# Swapping side chains on a nanobody against an archaeal S49 family peptidase

The target was an S49 family peptidase from Archaea.

Target sequence: MTPRERELMTGMGNCYASCHEDFEHTVEMVGDARGLSIDQVKSMLEDIRGKYGKDLDYQKLRGRLPKDFPL

Starting nanobody, numbered sequentially like the target: EVQLVESGGGVVQPGGSLRLSCAASGFTLSDAGTYWYRQAAGIERELIASIKRDGSTEYVDSVKGRFTISRDNSENTMYLQMNSLRAEDTGLYYCAALGVDEDLGGDVRMYWGQGTLVTVSS

This is the structural model for those sequences.
């Protein structure tokens, strides 16, 4: 996972841990903080899951988020 | 050190008005997404208003038309103007900011104020 990809996943986890918002709000909030649109964040999250979905690094970061998030 | 300090809470009659302030230090408020939350007793904290980095605002339906979020970049301060207050607006009001923290390796972090109490009572 590249540093930018890890920062996005870590950001999703940090935001959710603090605010407990739904997926759409979490994406919007993290995107705003990083200067990314909602669509850009969603596209990056899809690509990350496609590349790394079976990796332990990804599974650890994904585990901070609710199971019903589409990740 | 990042700090958010709320002020302006108090006791007010229904139909009254209050203006909450959130003074930020240790970062530039316009570099973050900024939010007002409220929490009534026994209820989960609720996001009620936001200003994005580009200055655009959003509100939940229950406060639309009554509450106005704003930001004064020269004073590094965010505000919540609350008009036509109702008993159900009673609660602890928090400001929050979500931004990149260079001391945490560029990770995004949410910062919270201590909260200021608003009581709407007749």
């Amino acid at each position: 996972m590249t540093p930018r990809e890890r920062e996005l996943m870590t950001g999703m986890g940090n935001c959710y841990a603090s605010c407990h918002e739904d997926f759409e709000h979490t994406v919007e909030m993290v995107g705003d903080a990083r200067g990314l649109s909602i669509d850009q964040v969603k596209s990056m999250l899809e690509d990350i899951r496609g590349k790394y979905g079976k990796d332990l690094d990804y599974q650890k970061l994904r585990g901070r988020l609710p199971k019903d998030f589409p990740l | 050190e990042v700090q958010l300090v709320e002020s302006g809470g108090g006791v007010v009659q229904p139909g009254g008005s209050l203006r909450l302030s959130c003074a930020a230090s240790g970062f530039t408020l316009s570099d973050a997404g900024t939010y007002w939350y409220r929490q009534a007793a026994g209820i989960e904290r609720e996001l009620i208003a936001s200003i994005k980095r580009d200055g655009s605002t959003e509100y939940v339906d229950s406060v639309k038309g009554r509450f106005t979020i704003s930001r004064d970049n020269s004073e590094n301060t965010m505000y919540l103007q609350m008009n036509s207050l109702r008993a159900e607006d009673t609660g602890l009001y928090y400001c929050a900011a979500l931004g990149v923290d260079e001391d945490l390796g560029g990770d995004v972090r949410m910062y919270w104020g201590q909260g200021t109490l608003v009581t709407v009572s007749s």

Every structure and every shift in binding described here was computed, and none was checked by experiment.

## 1. Y35E and R53Y

The first step paired Y35E in the binder's CDR1 with R53Y in CDR2, and it came out far behind the start in the prediction. Y35 had rested against target M29. R53 had hydrogen-bonded to target D32 through its own backbone, and to the backbones of target D32 and A33 through its side chain. The variant could not be placed reliably, and the start remained the incumbent.

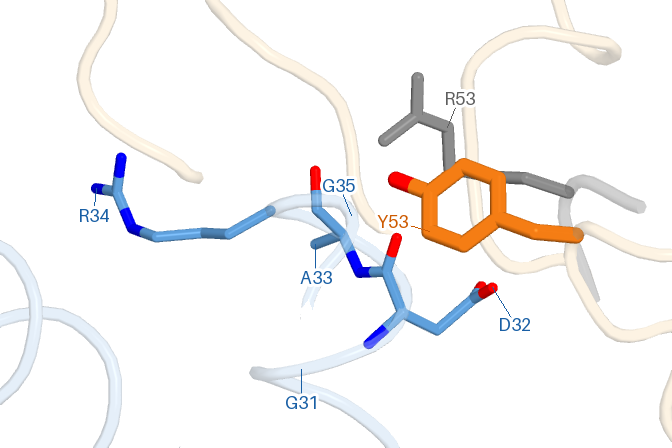
R53Y near target D32, A33 and R34, with the variant laid onto the earlier pose, the old side chain gray, the new one orange and target residues blue. These views use one predicted model apiece and draw its polar contacts as dashes; the text follows the consensus of the predictions, so the two can differ.

## 2. E58K and D107N

Next came E58K in CDR2 and D107N in CDR3, which together ranked higher. Binder E58 had sat near another negative charge, target E28, and lysine turned that pairing into a salt bridge. D107 had only grazed the target, whereas neutral N107 settled against target T10. Either swap could have supplied the gain, and both entered the incumbent.

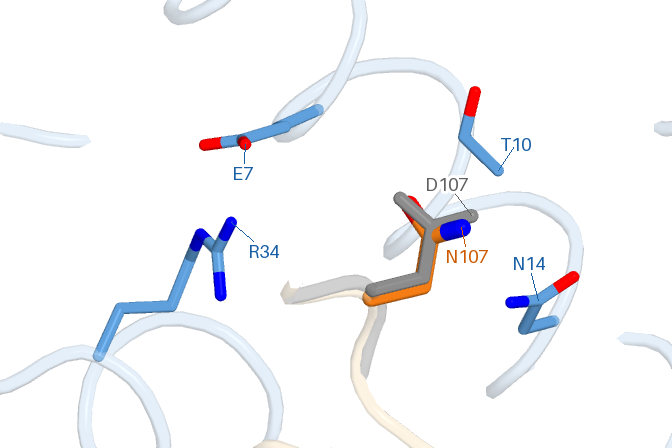
D107N among target E7, T10, N14 and R34.

## 3. R53Y and V108T

Combining R53Y with V108T in CDR3 brought a large predicted loss. Binder V108 had nestled against target G11 and R34, its backbone bonded to target N14. Threonine made that side chain more polar, while tyrosine removed arginine's hydrogen-bonding tip. No dependable pose emerged, and the two effects could not be separated.

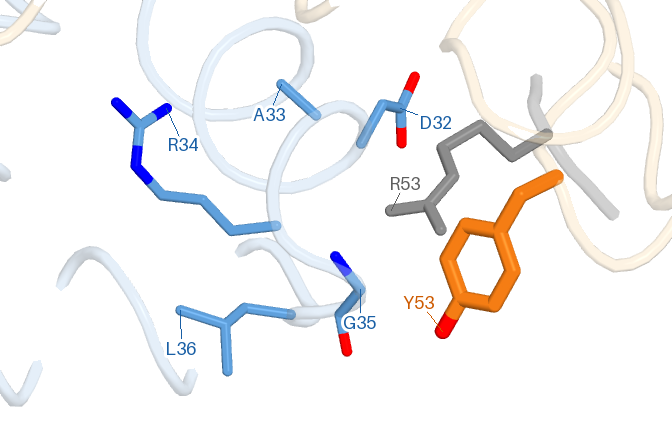
R53Y beside target D32, A33, R34 and G35.

## 4. G33R and K52N

With G33R in CDR1 and K52N in CDR2, the design scored far below the incumbent. Binder G33 had brushed target D32, while K52 had lain along target E28 and D32, forming a salt bridge with E28. The new pose was uncertain, so crowding at 33 and the missing charge at 52 were only possible explanations.

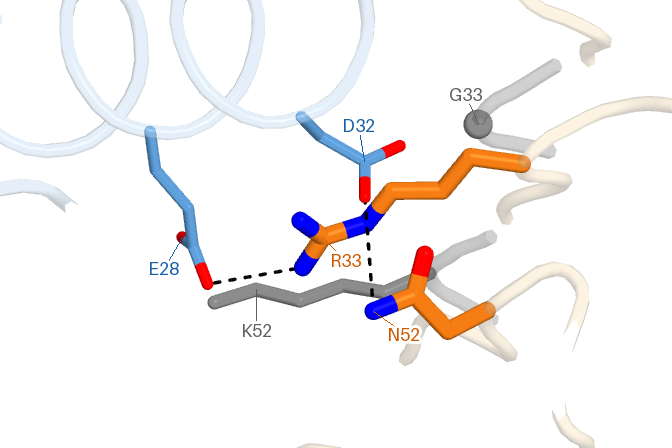
G33R and K52N with target E28 and D32.

## 5. Y35L and N107R

The swaps Y35L and N107R ranked far lower. One removed the aromatic ring beside target M29, and the other put a long, charged side chain where asparagine had met target T10. Without a trustworthy pose, neither could be singled out.

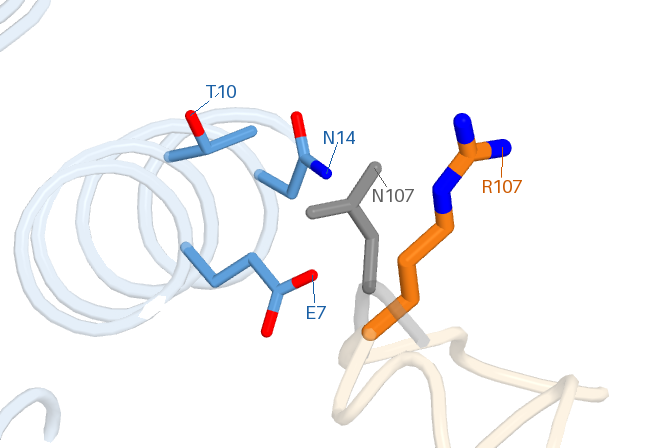
N107R near target E7, T10 and N14.

## 6. T34L and G106N

T34L in CDR1 and G106N in CDR3 came out ahead in the prediction, and both were carried forward. Binder N106 kept glycine's backbone hydrogen bond to target R34 and added a bond to target E7, a natural partner for an amide. Binder position 34 had no steady contact before or after, although an indirect contribution from leucine remained possible.

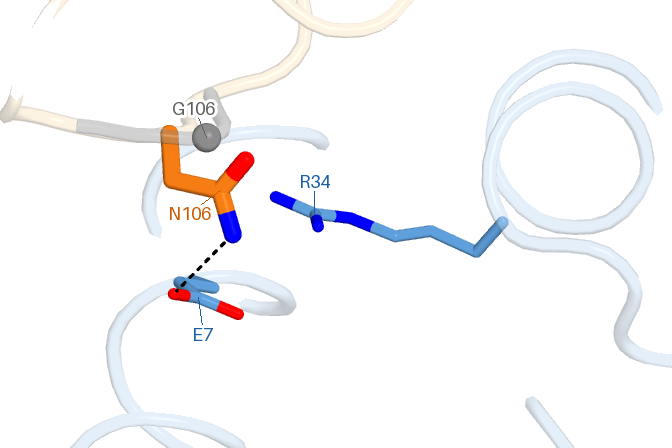
G106N with target E7 and R34.

## 7. G99W and L104A

Two CDR3 swaps, G99W and L104A, ranked about level with the incumbent and were not kept. For all its size, tryptophan only skimmed target A33, as glycine had, and binder position 104 still made no lasting contact. Binder V100 gained a contact with target R34, with no net benefit.

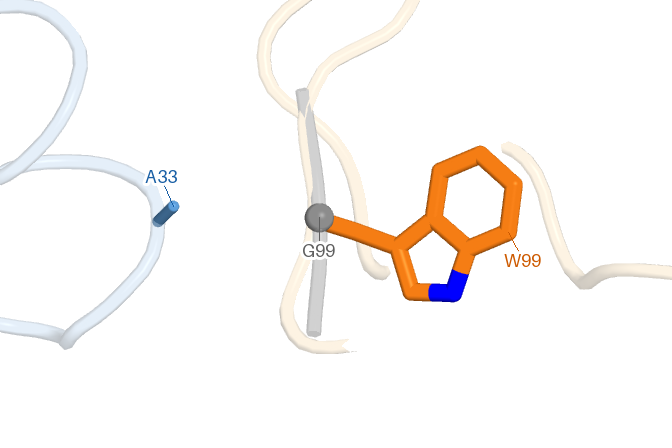
G99W beside target A33.

## 8. V108E and M110F

V108E and M110F, also in CDR3, were expected to give a much weaker binder. E108 kept valine's contacts and added a salt bridge to target R34, while F110 reached target M29 as well as S18 and C19. Binder V100 also met target A33.

However, two hydrogen bonds disappeared, from binder N106 to target E7 and from framework W112 to target S18. Partly burying a charge, or fitting a rigid ring in place of flexible methionine, may have cost more than the new contacts returned.

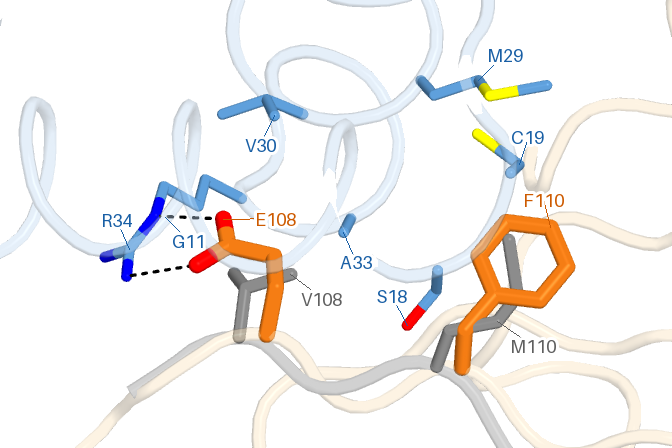
V108E and M110F among target G11, S18, C19, M29 and R34.

## 9. G99F

On its own, G99F scored above the incumbent and took its place. The ring hardly reached target A33. Elsewhere, binder V100 came to lean on target R34, and binder N106 lost its bond to target E7. Replacing a flexible glycine may have steadied CDR3, but step 7 had produced the same V100 contact without a gain, so the contacts did not fully explain this result.

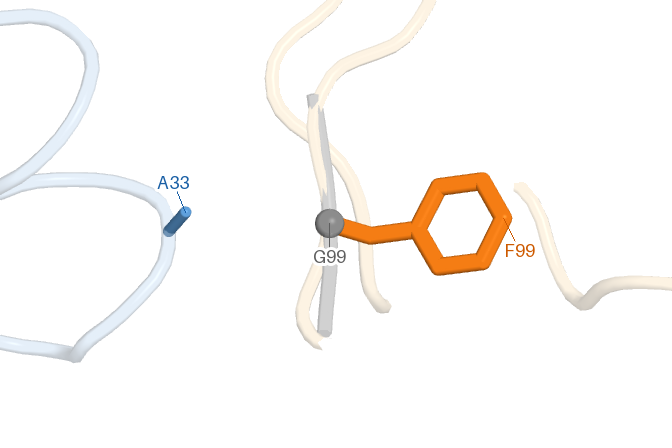
G99F beside target A33.

## 10. F99I and N106S

F99I with N106S gave a predicted loss. I99 no longer met the target steadily, and S106 lacked the backbone bond to target R34. Binder V100 came away from that same arginine, and binder V108 from target A33, although R53 gained a contact there. The pattern suggested that CDR3 sat less snugly.

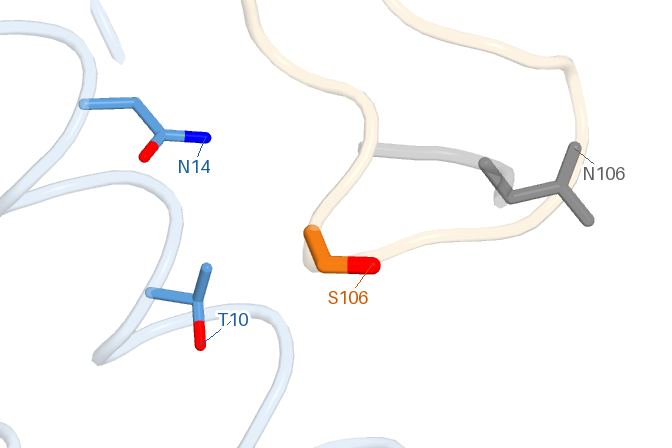
N106S with target T10 and N14, the old binder laid onto the new pose.

## 11. Y35W and N107L

This step joined Y35W to N107L and ranked far lower. W35 still lay against target M29, L107 touched target E7 as well as T10, and binder N106 regained its bond to E7. Nothing in these contacts accounted for the drop.

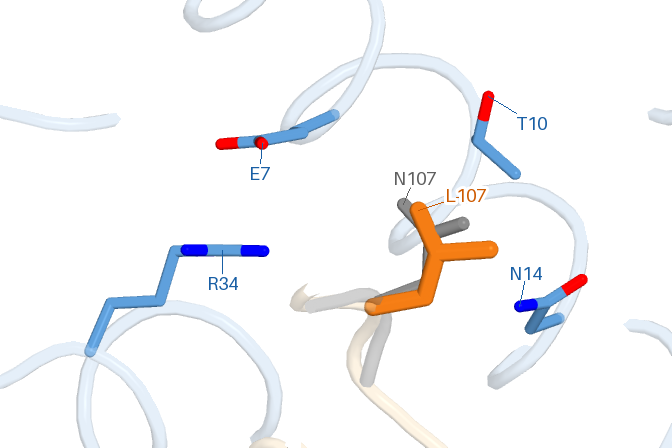
N107L among target E7, T10, N14 and R34.

## 12. N107L

Taken alone, N107L scored about the same as the incumbent, so N107 stayed. The extra contacts with target E7 reappeared without an advantage. Because this variant differed from the previous one only at binder position 35, the comparison pointed to Y35W as the source of that large loss. Perhaps the space beside target M29 suited tyrosine's smaller ring or its hydroxyl.

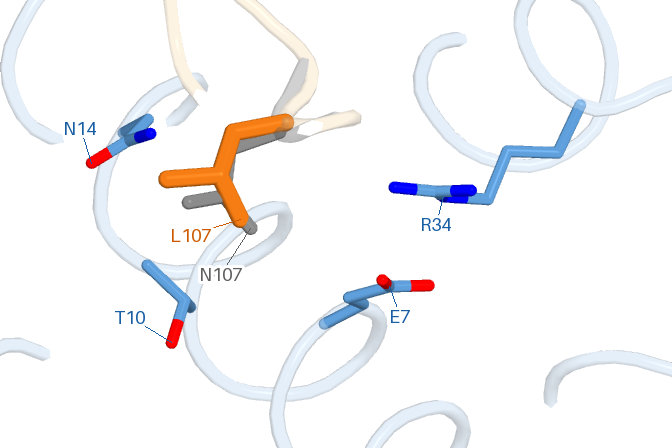
N107L with target E7, T10, N14 and R34.

## 13. Y35R and R53M

Y35R and R53M fell far behind in the prediction. Arginine brought a charge to the position facing nonpolar target M29, and methionine could not donate side-chain hydrogen bonds to the backbone of target D32 and A33. Both were plausible costs, but there was no reliable structure to check them against.

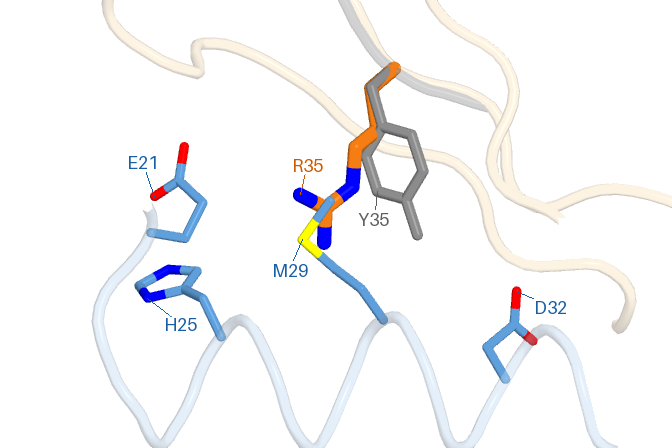
Y35R near target E21, H25, M29 and D32, with the variant laid onto the earlier pose.

## 14. R53F

The single swap R53F was expected to make a much weaker binder. Phenylalanine pressed against target D32 and A33 but made none of arginine's hydrogen bonds. This stretch of target, near the end of a helix, apparently needed a hydrogen-bond donor, and nonpolar contact was no substitute.

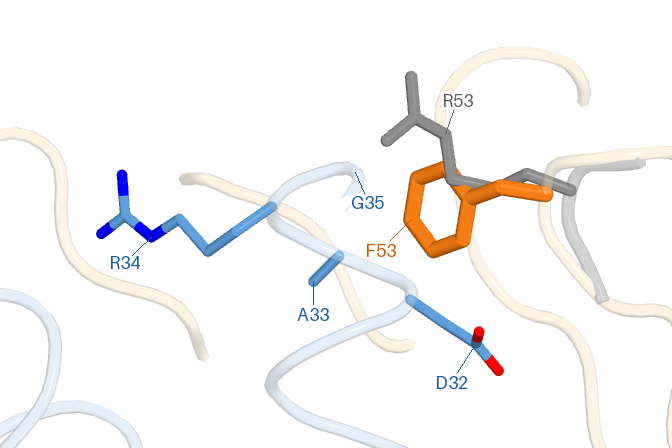
R53F against target D32, A33, R34 and G35.

## 15. R53N and K58H

Together, R53N and K58H scored far below the incumbent. The shorter N53 preserved the hydrogen bonds to target D32 but missed the backbone of A33, and H58 gave up the salt bridge to target E28. Reduced reach or charge at either position could have been responsible.

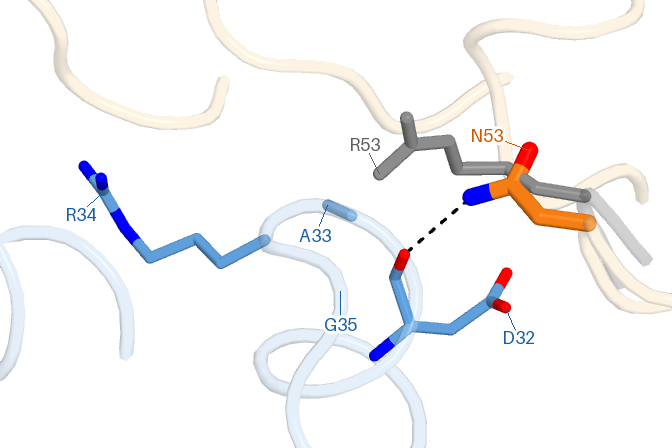
R53N beside target D32, A33, R34 and G35.

## 16. K58R and L104V

K58R with L104V left the prediction essentially unchanged, and the incumbent stood. R58 held the salt bridge and also lay against target E28, which suggested that either long, positive side chain could serve. V104 found no steady partner, while binder N106 recovered its bond to target E7.

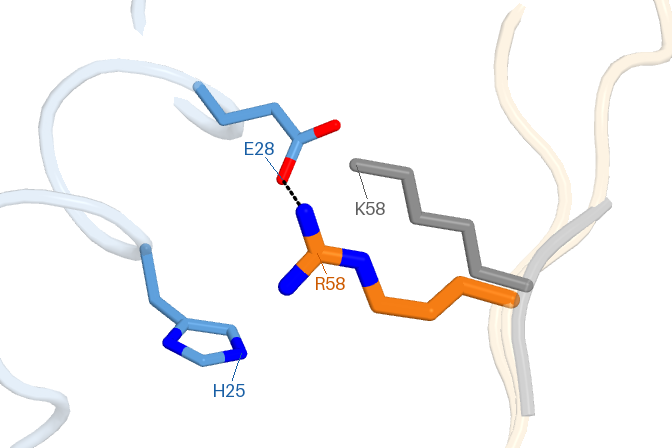
K58R with target H25 and E28.

## 17. Y35W and V108L

Pairing Y35W with V108L produced a large predicted loss. W35 stayed on target M29, and L108 added target G11 and V30 to valine's contacts. New hydrogen bonds ran from framework R45 to the backbone of target S18 and from binder N106 to target E7. These additions did not explain the loss. Steps 11 and 12 made tryptophan the likelier cause, leaving leucine's effect unresolved.

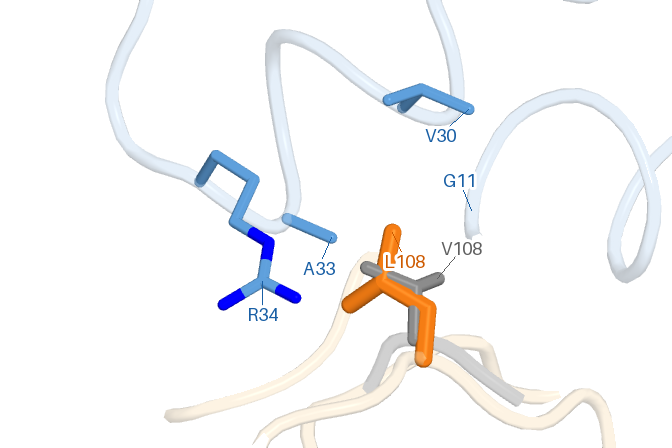
V108L among target G11, V30, A33 and R34.

## What the predictions favored

The best design was the incumbent from step 9, carrying T34L, E58K, G99F, G106N and D107N. It ranked far higher than the start, and its interface was predicted with confidence.

Final sequence: EVQLVESGGGVVQPGGSLRLSCAASGFTLSDAGLYWYRQAAGIERELIASIKRDGSTKYVDSVKGRFTISRDNSENTMYLQMNSLRAEDTGLYYCAALFVDEDLGNNVRMYWGQGTLVTVSS

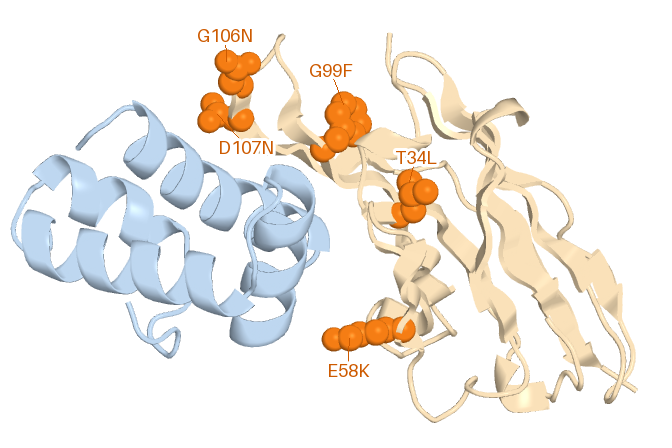
The final complex, with the target pale blue, the binder pale orange and the side chains that differ from the start as orange spheres.

Facing the target's acidic E28 and D32, the predictions favored long, positive side chains in CDR2: K52, lysine or arginine at 58, and especially R53, with its hydrogen bonds to the target backbone. Against target M29, they favored tyrosine at binder position 35.

In CDR3, the favored design laid nonpolar L98, V100 and V108 over target M29, A33 and R34, and M110 over target S18 and C19. Phenylalanine at 99 seemed to help indirectly, while asparagines at 106 and 107 met target R34 and T10. Framework Y37, L47 and W112, never swapped, completed the interface around target S18, C19 and E21.

The predictions argued against replacing binder Y35 or R53, and against an acid opposite target E28. Polar residues at binder position 108 also fared poorly, although they were tried only alongside other swaps. Extra contacts were an unreliable guide, since several variants gained them and still ranked far lower.